Interviewer: The target is a ricin B lectin domain-containing protein from Streptomyces: MLVTALAAAFALAAPGAGAAEPRSRAEAAPVKAAVGVGPFQVRNEGTGRCMGFPAGDDRTRVWNCTTEAYQLWDLVADGRGRYHMVTRRDGRCLAGYAQGPSGWATWLSTCDSSFSNVDQLWYVDPATQSGPARIANLFGRVLEPDRGWGGANESPVVTNDNQGLPNQKWTLKYIR

The starting design is a 73-residue minibinder: MPNRKDIIKFVFEILDQEGDKLKVIAFAYNKNEPDKPMTYKYMFVTPEELDAEVAEFKKFFPGVPVEVIDRRK

Where do they meet?

Designer: The binder's third strand runs along target A105, in a loop-rich site that includes target R59, Y97, P101, W104 and W107. All structures here are predicted, and the binding outcomes are computed from their interfaces rather than measured.

Interviewer: Binder Y40, in that strand, rests against target R59, A105 and P156 and shares a backbone hydrogen bond with A105. What does Y40K do?

Designer: The modelled interaction gets weaker, and the binder has no reliable placement. Lysine puts a positive charge near target R59, so repulsion is a plausible cause.

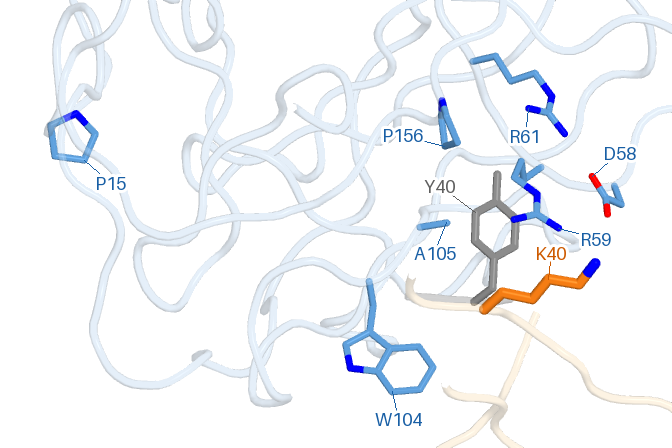
Y40K near target R59, A105 and P156, with the old side chain gray, the new one orange and target residues blue. Only one of the repeated predictions is pictured each time, with dashes for its possible hydrogen bonds; the discussion ignores those that don't recur across predictions.

Interviewer: In the binder's second strand, A26 touches target W104. What about A26M?

Designer: It is predicted to diminish binding. No dependable complex emerges, perhaps because methionine needs more room than alanine has beside the tryptophan ring.

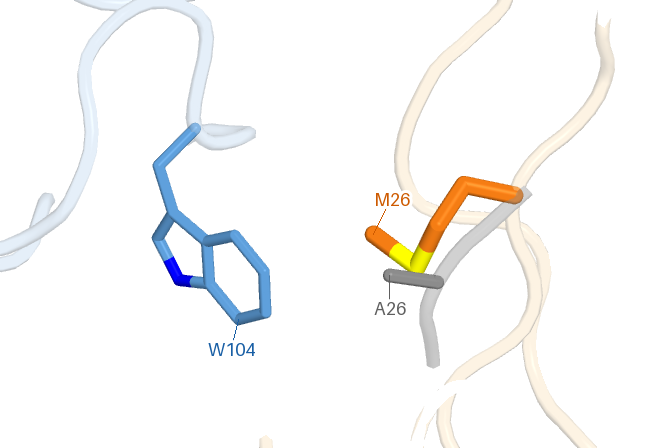
A26M beside target W104.

Interviewer: The next design pairs F10V with M43W. Binder F10, in the first strand, lies against target W104, while M43, in the third, has no consistent target contact.

Designer: That design is less likely to bind, by the model, and its position is uncertain. Valine may cover W104 less well than phenylalanine, but either substitution could be responsible.

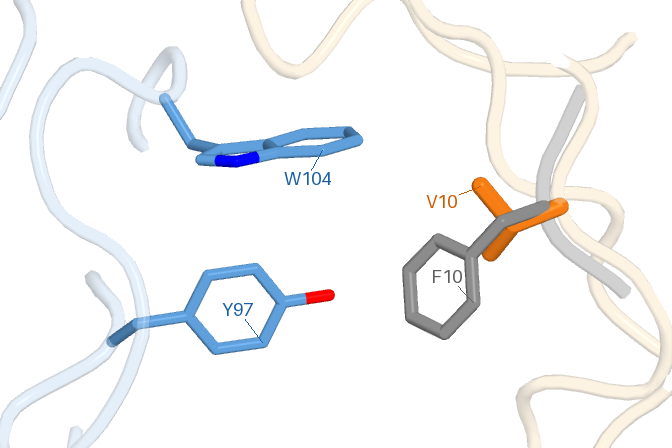
F10V near target Y97 and W104, with the variant overlaid on the earlier pose.

Interviewer: Third-strand T39 sits among target Y97, W104 and W107 and hydrogen-bonds to the backbone of target A105. How does T39V fare?

Designer: The modelled interaction weakens, leaving no trustworthy arrangement. Valine has nearly the shape of threonine but lacks its hydroxyl, which suggests that the hydrogen bond matters.

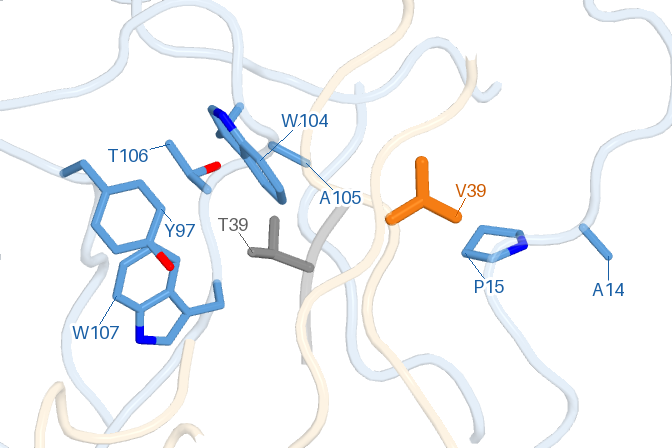
T39V overlaid on the earlier pose, among target Y97, W104, A105 and W107.

Interviewer: Binder K36, in a loop, forms a salt bridge with target D58. What happens with K36F?

Designer: Binding becomes less likely, by the model, with no clear docking position. Phenylalanine cannot pair with the aspartate's charge, which may explain the loss. The starting design remains the running best.

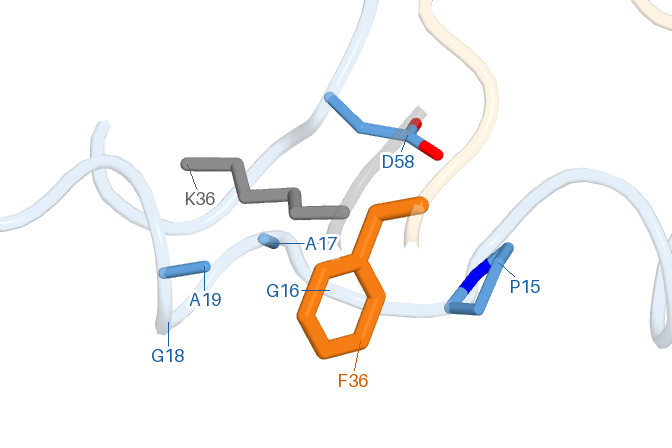
K36F near target P15 and D58.

Interviewer: What about P2L with Y40E? Binder P2, in the N-terminal loop, grazes target W107, and Y40 lies against target R59, A105 and P156.

Designer: The pair is predicted to boost binding and becomes the running best. E40 keeps the backbone bond to A105 and forms a salt bridge with R59, while L2 has no stable contact. The binder shifts, its P37 and M38 backbones hydrogen-bond to target R59, and its F60 reaches target P101. Charge pairing would fit the opposite result with lysine at 40, though neither substitution is tested alone.

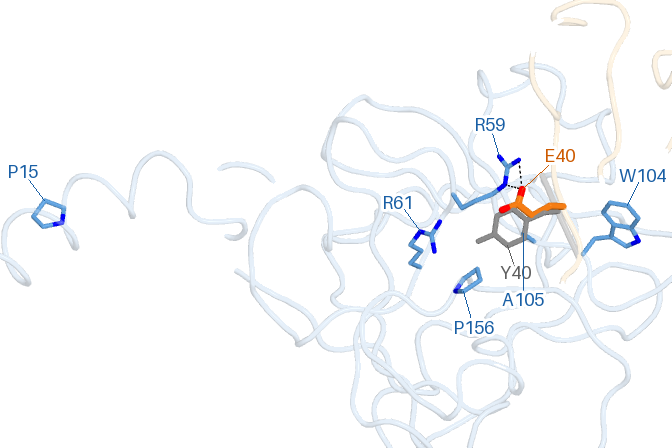
Y40E beside target R59, A105 and P156.

Interviewer: On that background, binder F10 still touches target W104. What does F10W do?

Designer: Predicted binding is about the same, so F10 stays. Tryptophan contacts both target Y97 and W104, and binder R4 meets target D119. However, binder M38 leaves target Y97 and binder F60 leaves target P101, so gains and losses may cancel.

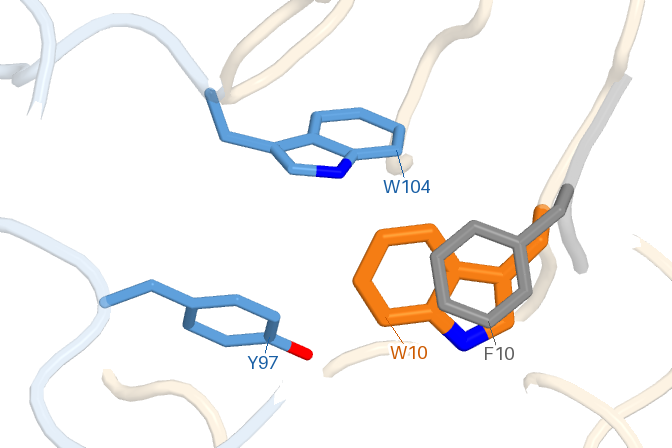
F10W with target Y97 and W104.

Interviewer: Third-strand K41 lies along target G103 and W104 and hydrogen-bonds to the backbone of target S102. And K41H?

Designer: The modelled interaction gets much weaker, and the binder cannot be placed with confidence. Histidine is probably too short and rigid to follow the ring and still reach that backbone.

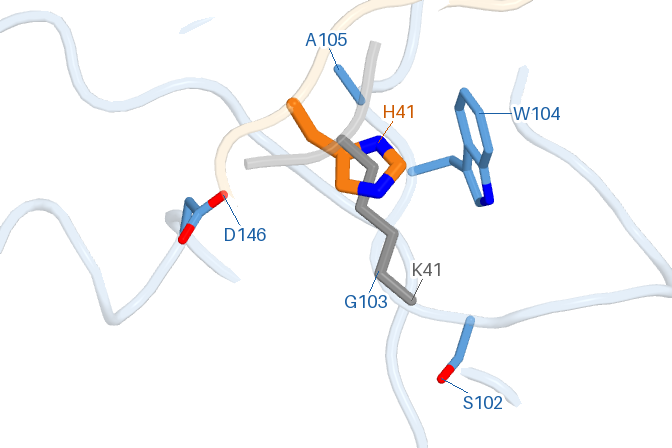
K41H overlaid on the earlier pose, near target S102, G103 and W104.

Interviewer: Binder M1 makes no lasting contact with the target. Does M1N matter?

Designer: It makes binding more likely, by the model, and joins the running best. N1 only brushes target S109 and T110, and binder M38 loses contact with target Y97. These contacts don't explain the gain.

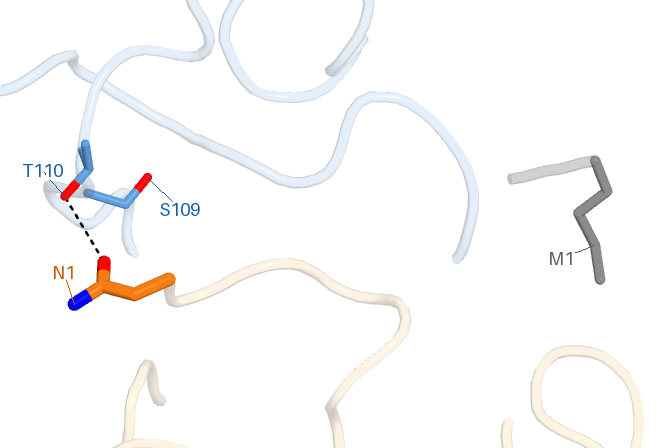
M1N near target S109 and T110, with the old binder overlaid on the new pose.

Interviewer: Binder L2 now rests on target W107 and hydrogen-bonds to it through its own backbone. What about L2I?

Designer: That substitution is expected to diminish binding. I2 has no regular contact, and the binder shifts. Its A28 and M38 meet target Y97, but its N3 loses a hydrogen bond to target N117 and its F60 leaves target Q99. Isoleucine branches closer to the backbone, which may disturb the loop's fit.

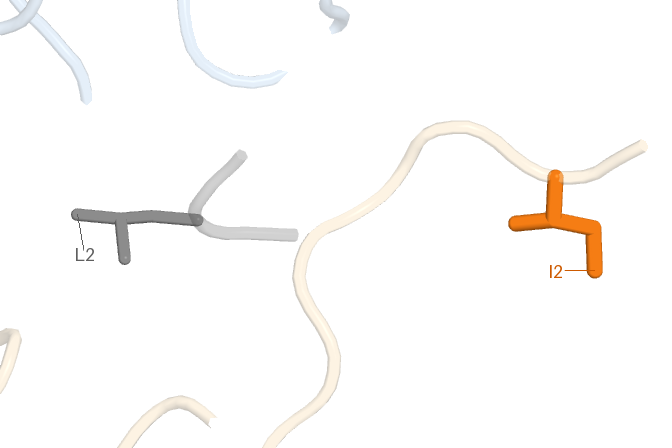
L2I, with the old binder overlaid on the new pose and no target residue near enough to draw.

Interviewer: Binder T39 retains its aromatic neighbors and its bond to target A105. How does T39P compare?

Designer: It is predicted to diminish binding sharply. In a shifted pose, P39 merely skims target D58, R59 and A105. Binder E40 and K41 gain contacts, but the N-terminal loop loses bonds to target W107, N117 and D119. Proline lacks both the hydroxyl and a backbone NH, and probably distorts the strand.

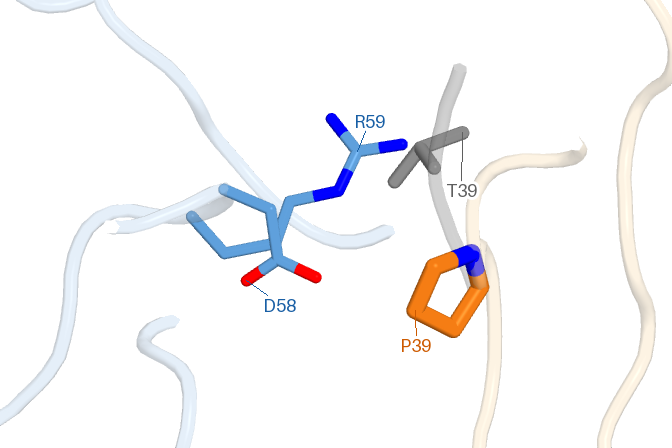
T39P near target D58 and R59, with the old binder superimposed on the new pose.

Interviewer: In the binder's N-terminal loop, R4 touches target Y97, hydrogen-bonds to the Q99 backbone and forms a salt bridge with D119. What does R4S do?

Designer: The modelled interaction gets stronger, and S4 is carried forward. It still touches Y97 and hydrogen-bonds to D119 through both backbone and side chain. A small polar residue may hold the loop against that aspartate more snugly than flexible arginine.

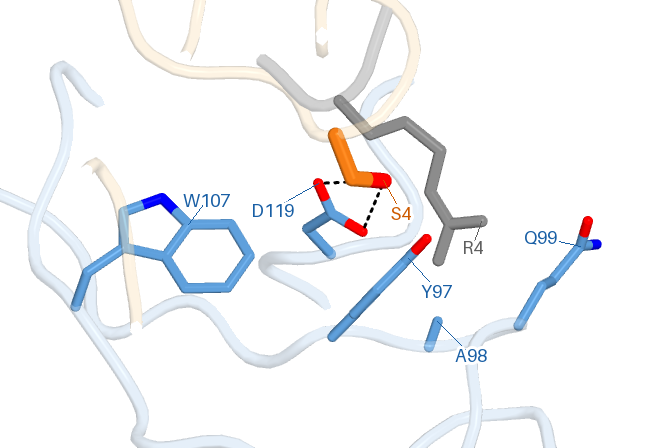
R4S among target Y97, Q99 and D119.

Interviewer: What about T39W with E40I? Binder T39 touches target W104 and W107, E40 pairs with target R59, and both hydrogen-bond to target A105.

Designer: This design is far less likely to bind, by the model. The binder shifts, bringing W39 to target D58, R59, A105 and P156. I40 keeps the backbone bond and touches W104, but the salt bridge is gone, and binder A26 and A28 leave W104. Bulk at 39, lost charge at 40, or both could be responsible.

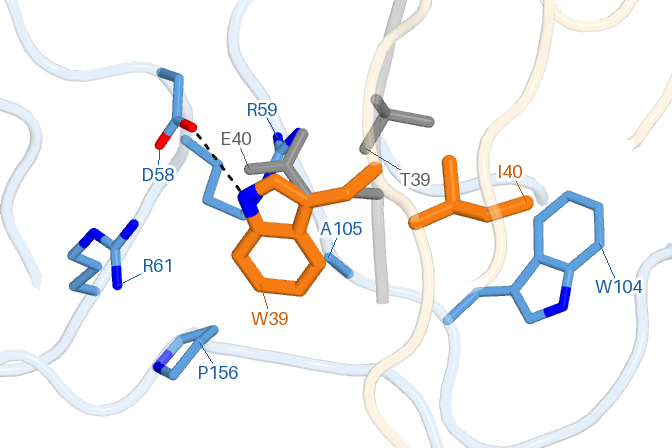
T39W and E40I near target D58, R59, W104 and A105, with the old binder overlaid on the new pose.

Interviewer: Third-strand M38 leans on target W107, and its backbone bonds to target R59. What follows from M38S?

Designer: The modelled interaction gets weaker. S38 keeps the backbone bond and hydrogen-bonds to target Y97, but no longer touches W107, and binder L2 loses its bond there too. New contacts elsewhere apparently don't replace methionine's nonpolar cover of that ring.

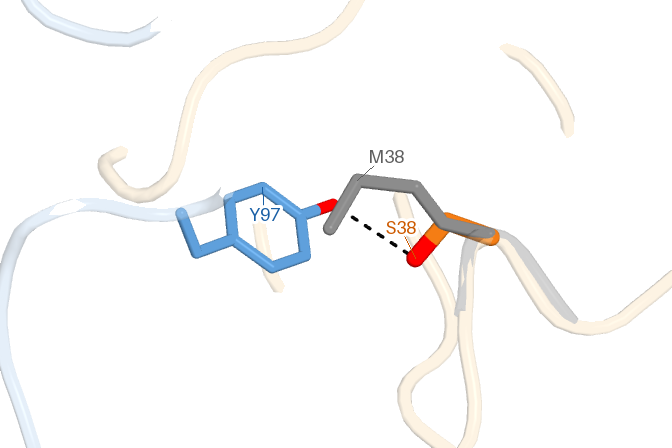
M38S beside target Y97, with the old binder superimposed on the new pose.

Interviewer: F57, in the binder's helix, contacts target P101 and W104. How does F57V fare?

Designer: It is predicted to boost binding greatly and enters the running best. V57 touches only W104, which binder A28 leaves. Meanwhile, binder L2, S4 and T39 gain contacts with target S109, W107 and Y97, respectively. The smaller side chain may let the rest of the interface settle closer.

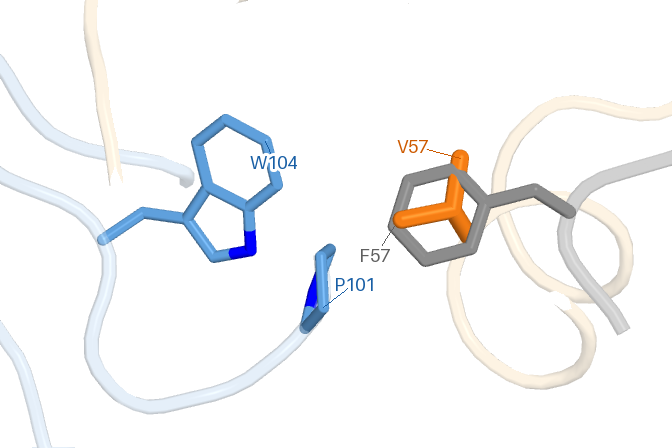
F57V beside target P101 and W104.

Interviewer: Binder loop residue N3 hydrogen-bonds to target N117, and third-strand Y42 rests on target W149. What about N3S with Y42W?

Designer: The modelled interaction is essentially unchanged, so neither is kept. S3 just grazes target N117 and D119, W42 has no persistent contact, and binder S4 leaves target W107. The lost contacts may be dispensable, though the substitutions' effects cannot be separated.

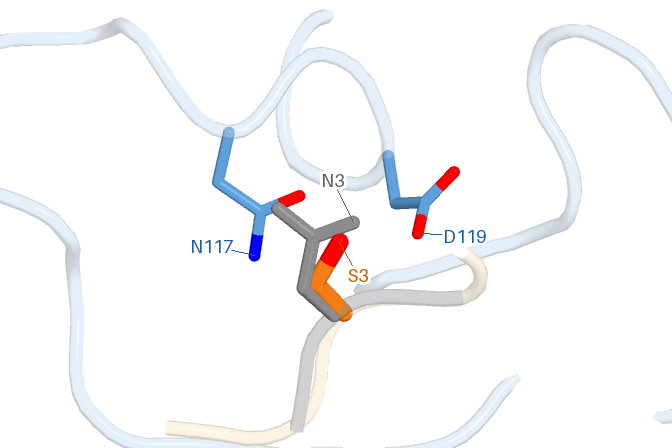
N3S near target N117 and D119, with the old binder overlaid on the new pose.

Interviewer: Which design ranks highest overall?

Designer: The one carrying M1N, P2L, R4S, Y40E and F57V. By the model, it is far more likely to bind than the start, and its interface is confidently predicted. Its sequence is: NLNSKDIIKFVFEILDQEGDKLKVIAFAYNKNEPDKPMTEKYMFVTPEELDAEVAEVKKFFPGVPVEVIDRRK

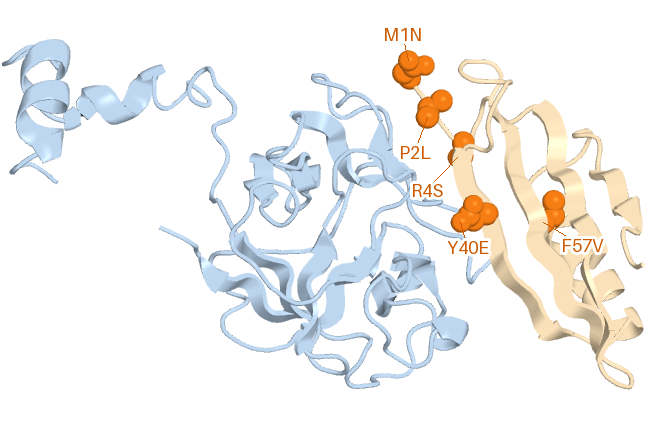
The whole final complex, with the target pale blue, the binder pale orange and side chains that differ from the start as orange spheres.

Interviewer: What does this target want from a binder?

Designer: The predictions favor a strand bonded to the backbone of target A105. Along it, they favor nonpolar methionine at 38 against target W107, threonine at 39 with its hydroxyl, and long lysine at 41 reaching target S102. An acidic residue at 40 appears to suit target R59, although it arrives together with P2L.

Around target W104, they favor an aromatic residue at binder position 10, small alanine at 26 and compact valine at 57. In the binder's loops, they prefer leucine over isoleucine at 2, serine at 4 for target D119, lysine over phenylalanine at 36, and, for no evident reason, asparagine at 1.

They argue against positive charge at 40, extra bulk at 26, serine at 38, histidine at 41, and giving up the threonine at 39, even for a residue of similar shape.